Designing a minibinder against an mRNA interferase

The target was an mRNA interferase from the Terrabacteria group, possibly a single domain of it.

Target sequence: MRKGEIWLINLDPTIGAEIRKTRPAVIVNDDAIGILPLRVIVPFTDWKDRYSVAPWMVKVEPHAGNGLAKTSAADAFQIRSLSTERIINRLGTLSSYKLEEILNAIESVLGR

Starting binder sequence: GEDEAAFFAAMARFFRRMALRYGRSSPEKQRDLEELARIAQKAADGDTSDKARALELYKRLRRNQ

The two are predicted to dock like this:
Amino acid sequence: MRKGEIWLINLDPTIGAEIRKTRPAVIVNDDAIGILPLRVIVPFTDWKDRYSVAPWMVKVEPHAGNGLAKTSAADAFQIRSLSTERIINRLGTLSSYKLEEILNAIESVLGR
Amino acid sequence: GEDEAAFFAAMARFFRRMALRYGRSSPEKQRDLEELARIAQKAADGDTSDKARALELYKRLRRNQ
């Protein structure tokens, strides 16, 4: 479970506007801290046109190496730390370029 | 998963905040961000007629970052 990998992750239970269900998500924490049984993730949701101008939404298209079945949005505002017990199976890995886009979106959410 | 009007309102607020951050250092970026905020607020109010203009401005901002 390494930074930039996409995993199928059980996000339930949740409350309110939190993205829920079992979904793909990308691991974004530094690998050095990954000896702890936690991961920081950004979940994916279905792409919608209105996201094209939202700074915290990153478009990710299906690619041979990433394991996504459809055009997706990485929602950086839904970033969360969660137990490795929620992590089910590996789908693939993002390109370094796309991962950098998502890291930049996280910085935008945090006001950096 | 979110209310479409609320999503556009959040974008309007976000762009307005970004405009404040860049105003002193980049008047052109500030102007583009203020326009994006105005268009997003119109979309929050139900008027999405300026979507193409918003996309054009957003692409310009990303190229200059």

Every structure and every change in binding described here was predicted by computer, and none was checked by experiment.

We began with E2W, which was predicted to impair binding. It replaced an acid in the binder's opening loop with a bulky aromatic ring. Neither the starting design nor this mutant settled reliably on the target, so no contacts could explain the difference, and we kept the starting design.

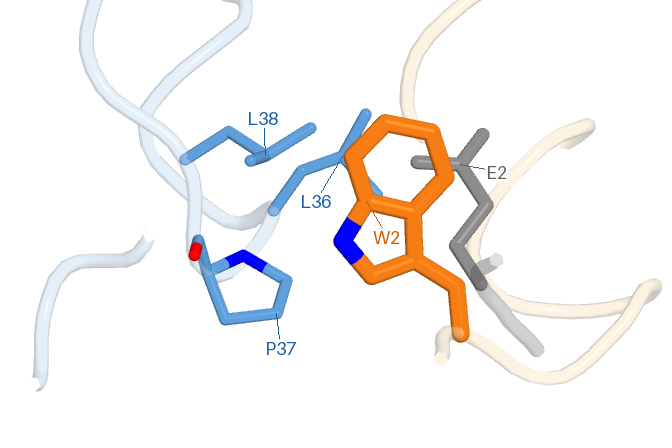
E2W near target L36, P37 and L38, with the old binder laid onto the new pose, the old side chain gray, the new one orange and target residues blue. Each close-up shows one of several predicted models, with close polar atoms joined by dashes; only those that persist from model to model count as bonds in the text.

Next came E2P, E4L and F7L, together predicted to bind more weakly than the starting design. They removed two negative charges and an aromatic ring from the opening loop and first helix. Again there was no dependable pose to interpret, and the starting design stayed.

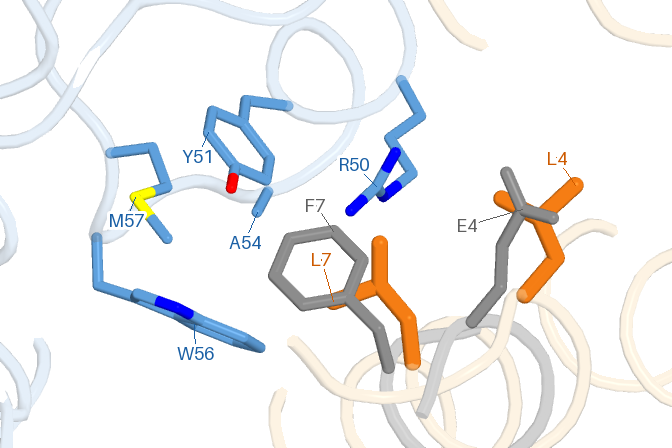
F7L and E4L, shown with target R50, Y51, A54, W56 and M57.

The combination of F8Y, A10Q, M11Q and Y58W was predicted to improve binding, and now a defined interface appeared. From the binder's first helix, Y8 lay against target R50, and Q10 against target W56 and F77. Binder Q11 touched target V53 and W56 and hydrogen bonded to the backbone of V53. From the third helix, W58 covered target V53 and P55 and hydrogen bonded to the backbone of target S52.

Glutamine and tryptophan can both pack and hydrogen bond, which plausibly suited a target loop offering greasy side chains beside an exposed backbone. No single substitution could be credited, and all four entered the best design so far.

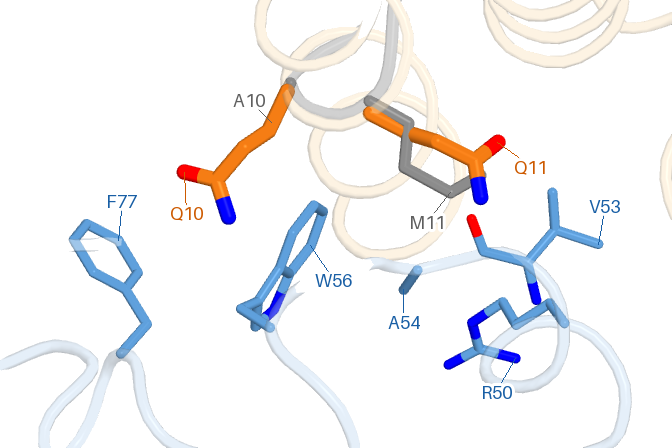
M11Q and A10Q, shown with target R50, V53, A54, W56 and F77.

On that background, F7L, Q11V and A54I were predicted to be damaging, and the pose became uncertain. Binder F7 had spanned target R50, Y51, A54 and W56, while the binder's own A54, in the third helix, had met target V53. Leucine lacks the flat ring, valine cannot make glutamine's hydrogen bond, and isoleucine needs more room than alanine. Any of these might have mattered, and none was kept.

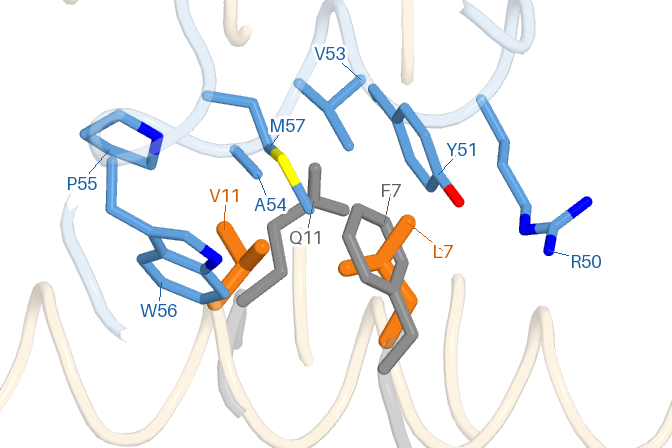
F7L and Q11V, shown with target R50, Y51 and V53 through M57.

F14M, on its own, was predicted to bind more tightly and was carried forward. In the first helix, the phenylalanine had touched target P55, W56, S108 and V109; methionine kept all but V109. Elsewhere, binder F7 reached target M57 and Q10 left target F77. Binder Q11 gained target A54 and moved its backbone hydrogen bond from target V53 to R50, while W58 lost its bond to target S52. Perhaps a flexible hydrophobic chain let the helix seat better than a rigid ring did.

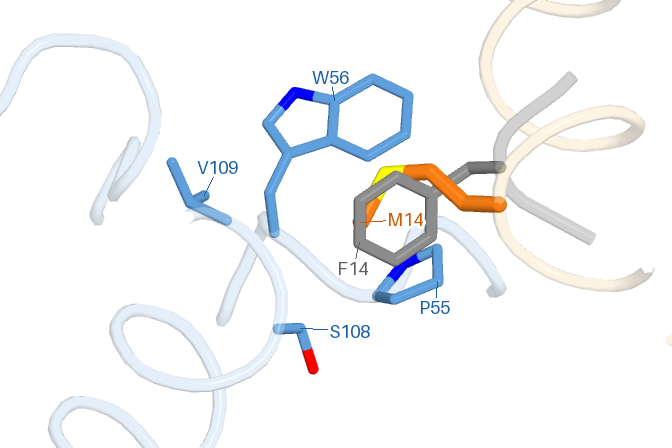
F14M, shown with target P55, W56, S108 and V109.

The mutant with F7H, Q10H, R21K and K51L was predicted to bind far worse, with no reliable pose. It put polar histidine rings where F7 had packed broadly and Q10 had met target W56. It also removed the charge with which binder K51, in the third helix, had paired with target D49. Binder R21 had only grazed the target's tail. With so much disturbed, the cause stayed open, and we retained the F14M design.

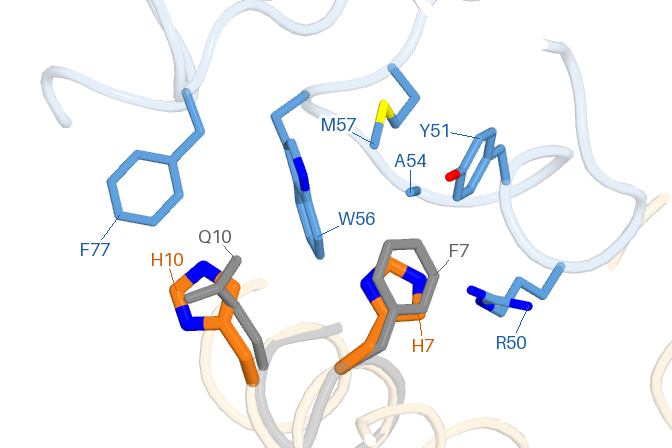
F7H and Q10H laid onto the earlier design's pose, with target R50, Y51, A54, W56, M57 and F77.

G23A, L55E and K59E together were predicted to be advantageous and were adopted. In the third helix, leucine 55 had rested on target V53. Glutamate kept that contact and added packing and a hydrogen bond with target S52, a sensible match for serine's hydroxyl. Binder K51 still touched target D49, though without the salt bridge. Positions 23 and 59 had no lasting target contact, but alanine generally stabilizes helices better than glycine, so the gain may have been shared.

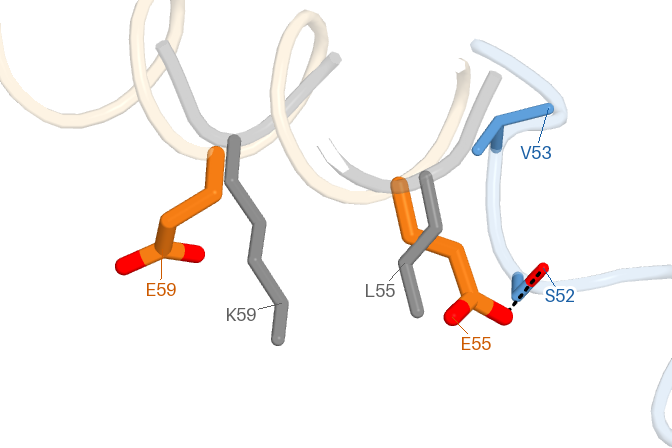
L55E and K59E, shown with target S52 and V53.

With M14T, K51E and W58F, the mutant was far inferior by the score and had no trustworthy pose. Threonine probably could not reach across target P55, W56 and S108 as methionine had. Phenylalanine offered a smaller ring for target V53 and P55, and glutamate risked repulsion from target D49. We discarded all three.

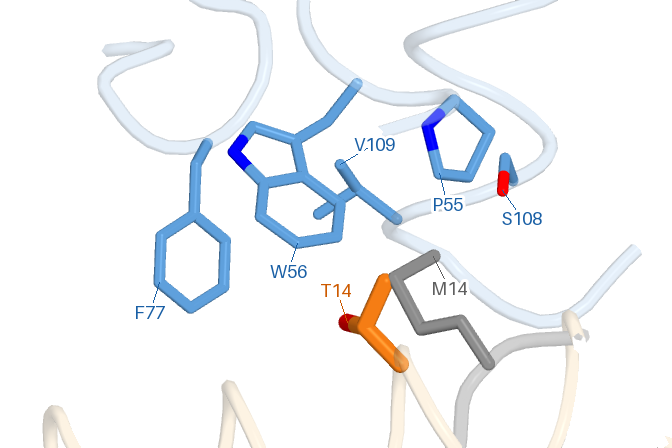
M14T, shown with target P55, W56, F77, S108 and V109.

Q10Y, Q11F, K51N and E55Q were predicted to impair binding severely, and were dropped. The mutant could not be placed with confidence. Rings replacing the glutamines may have crowded target W56, and phenylalanine could not reproduce Q11's hydrogen bond to the backbone of target R50. The other two substitutions removed charges beside target D49 and S52.

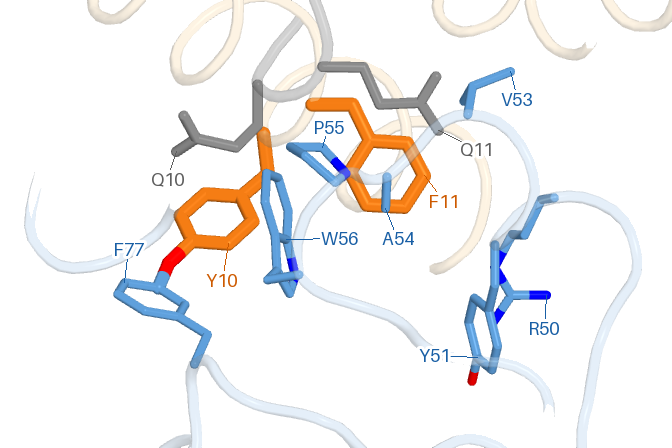
Q11F and Q10Y, shown with target R50, Y51, V53 through W56, and F77.

The single substitution E4F was predicted to bind more weakly. Early in the first helix, glutamate had formed a salt bridge with target R50, and phenylalanine packed against that arginine instead. Binder Q11 and R21 also lost their hydrogen bonds to the backbone of target R50 and R112, respectively. In this setting the ring apparently did not repay those losses, so E4 remained.

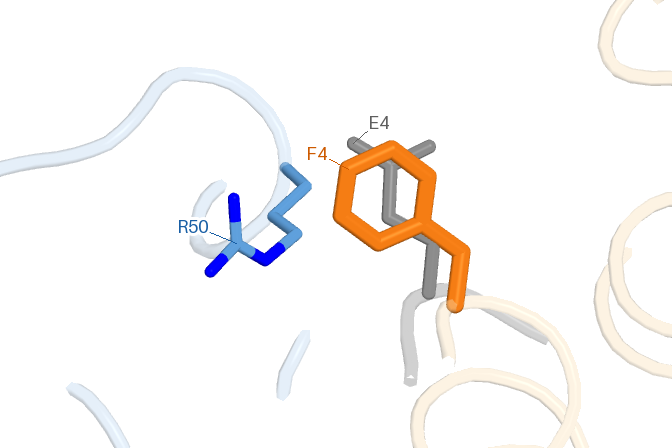
E4F, shown with target R50.

We then saw E4D, M18H, R21E and Q65R, a set predicted to bind worse. Aspartate preserved the salt bridge with target R50. Farther along the first helix, though, binder 18 traded target P55 for S108, and binder 21 lost its hydrogen bonds to the backbone of target G111 and R112. At the binder's tail, R65 lacked glutamine's hydrogen bond to target N104. These losses may have added up, and the set was not kept.

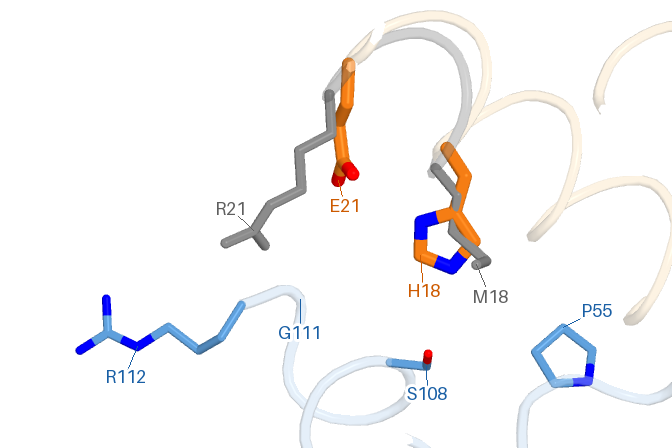
M18H and R21E, shown with target P55, S108, G111 and R112.

E4F combined with L33A and R62K was superior by the score and became the best design so far. Again F4 exchanged the salt bridge for packing on target R50, and binder R21 lost its bond to target R112. In the third helix, K62 kept arginine's salt bridge with target E101, while position 33, in the second helix, stayed off the target. Since E4F alone had been unfavorable, its companions evidently mattered, although their contacts did not show how.

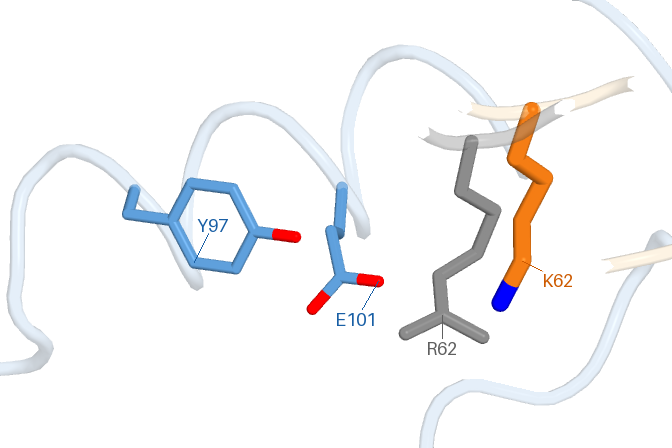
R62K, shown with target Y97 and E101.

M14F, K29D, K51L and W58Y were predicted to be very damaging and were rejected. The ring at binder 14 regained target V109, Y58 added target S52, and binder R17 hydrogen bonded to the backbone of target S108. Binder Q10 and Q11 also recovered their earlier contacts with target F77 and the V53 backbone. But L51 left target D49, Q11 left target A54, and E55 no longer packed against target S52. Position 29 stayed off the target. As with the earlier F14, touching more residues did not mean a better predicted fit.

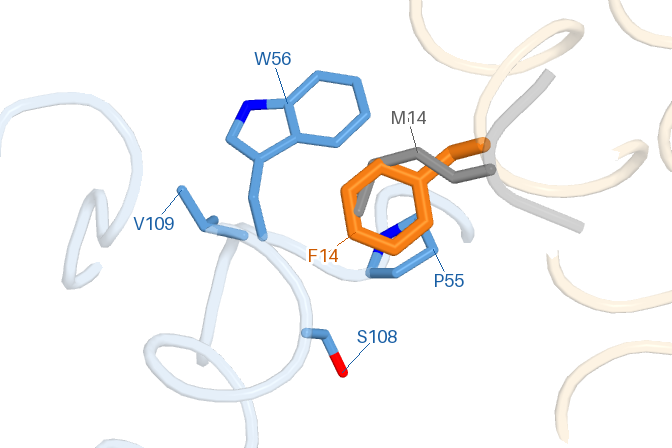
M14F, shown with target P55, W56, S108 and V109.

K51F alone was predicted to be tolerated, with essentially no change in binding. The lysine had touched target D49, whereas the ring lay against target R50 and V53. One contact patch seemingly made up for the other, suggesting that a positive charge was not essential here. The best design so far kept K51.

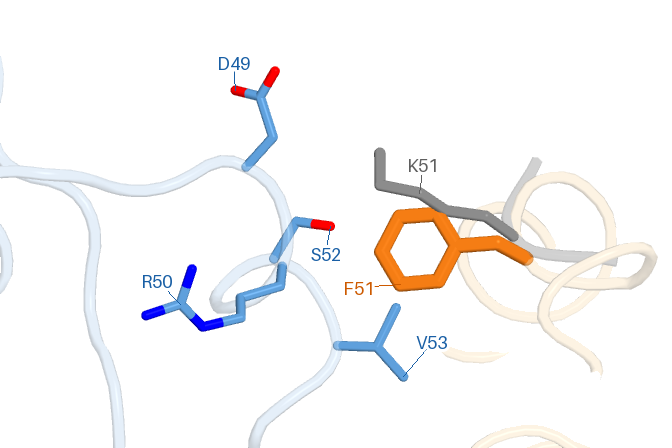
K51F, shown with target D49, R50, S52 and V53.

The mutant carrying E2T, F4D and F15L was predicted to bind much more weakly and was set aside. Binder 2 lost only a glancing contact with target R50, and D4 restored a salt bridge to it. In the first helix, L15 still touched target P55, as phenylalanine had. The smaller side chain may have supported the interface less well, but the contacts did not account for so large a drop.

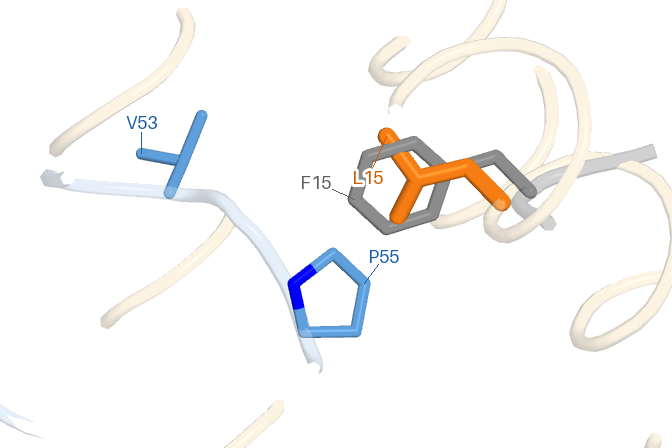
F15L, shown with target V53 and P55.

L20I, K29L and K51H were predicted to improve binding and were carried forward. Where lysine had rested against target D49, histidine hydrogen bonded to target S52, joining binder E55 at that serine. Its compact polar ring may have suited this spot. Positions 20 and 29, in the first and second helices, made no persistent target contact, though they could have helped through the binder's fold.

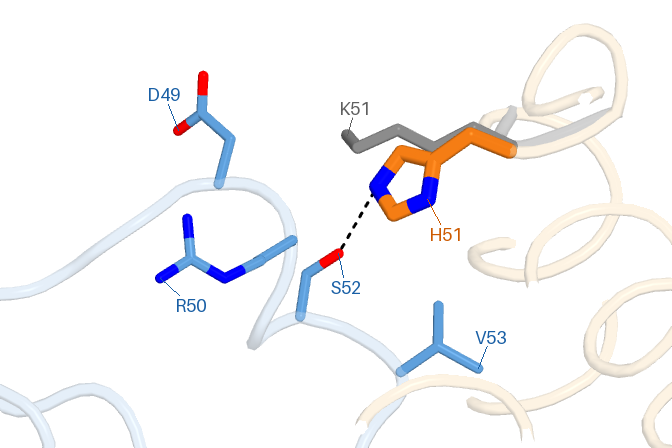
K51H, shown with target D49, R50, S52 and V53.

E2Y, Q10W, M18L and A54I together were predicted to bind far worse, and the pose was no longer dependable. They added bulk at binder 2, near target R50, at binder 10, against target W56, and at binder 54, against target V53. They also put a branched chain where M18 had met target P55. Crowding was a plausible but untested cause, and none was retained.

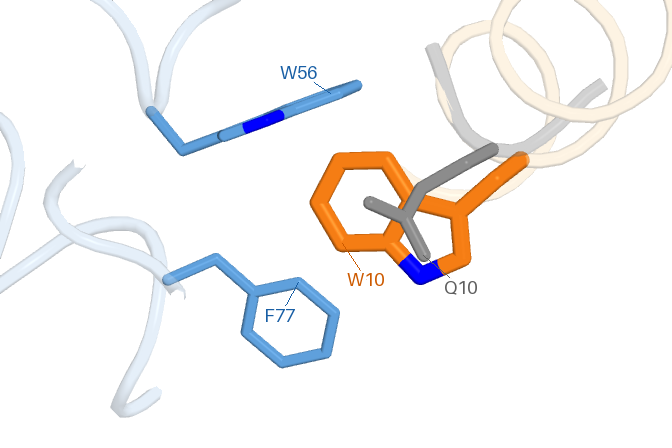
Q10W laid onto the earlier design's pose, with target W56 and F77.

M14F, Q41A and E55N were inferior by the score and were not adopted. Once more F14 reached target V109 and binder Q10 regained target F77. The shorter N55 kept the hydrogen bond to target S52 but lost the packing, while position 41, in the second helix, stayed away from the target. The result agreed with a preference for methionine at 14, though the change at 55 could also have contributed.

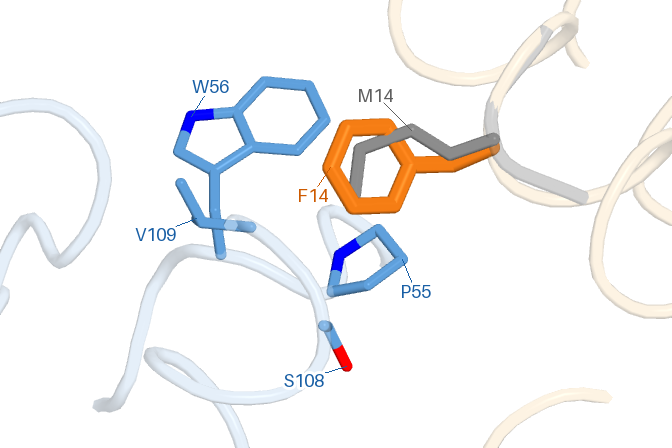
M14F, shown with target P55, W56, S108 and V109.

F7Y, Q10R and L36F were predicted to impair binding greatly, leaving no credible pose. Tyrosine added a hydroxyl to the binder ring that had lain among target R50, Y51, A54 and W56, and arginine brought length and charge beside W56. Binder L36, in the second helix, had only brushed target V53, so a ring there might instead have disturbed the fold. None was kept.

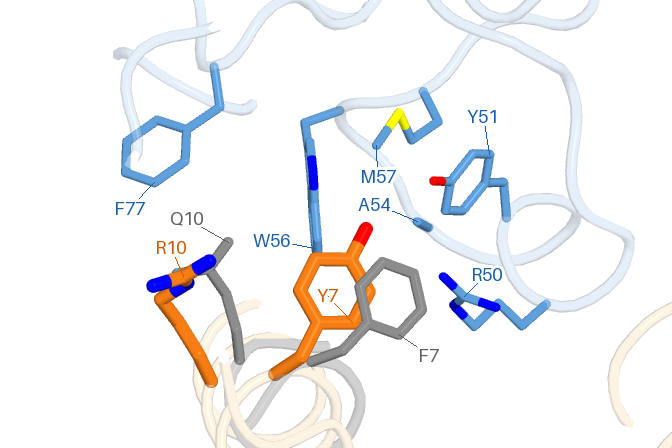
F7Y and Q10R laid onto the earlier design's pose, with target R50, Y51, A54, W56, M57 and F77.

The overall best was therefore the mutant that introduced L20I, K29L and K51H. It also carried E4F, F8Y, A10Q, M11Q, F14M, G23A, L33A, L55E, Y58W, K59E and R62K. It was predicted to bind far better than the starting design, with a confidently modelled interface.

Final binder sequence: GEDFAAFYAQQARMFRRMAIRYARSSPELQRDAEELARIAQKAADGDTSDHARAEELWERLKRNQ

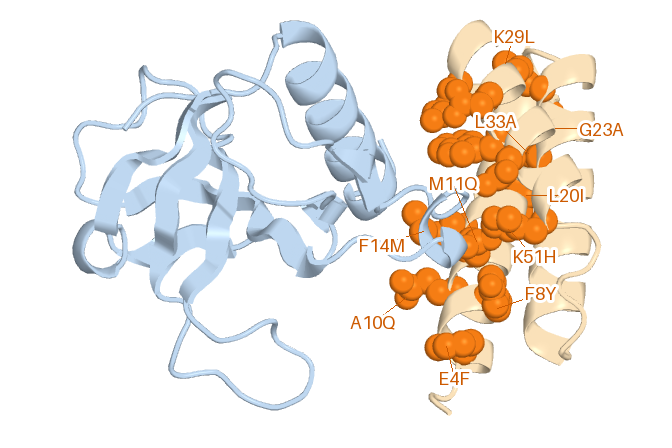
The final complex, with the target pale blue, the binder pale orange and side chains that differ from the start as orange spheres.

So what did this target want? The predictions favored covering its stretch from R50 to W56 with the binder's first and third helices. In the first helix, that meant phenylalanine at 7 against target R50, Y51, A54 and W56, glutamines at 10 and 11 beside target W56, and flexible methionine at 14 across target P55, W56 and S108. Binder F15 and M18 added hydrophobic cover for target P55. Binder F4 and Y8 flanked target R50, although the ring at 4 was favored only alongside other substitutions.

In the third helix, the predictions favored small alanine at 54 against target V53, broad tryptophan at 58 over target V53 and P55, and hydrogen bonding side chains at 51 and 55 facing target S52.

They disfavored mutants that replaced binder F7, Q10 or Q11, enlarged binder A54, shrank F15 or W58, or put a ring or a short polar residue at 14. Most of that evidence came from combined substitutions, with methionine over phenylalanine at 14 the one gain seen in isolation. Extra contacts or a restored salt bridge did not guarantee better predicted binding.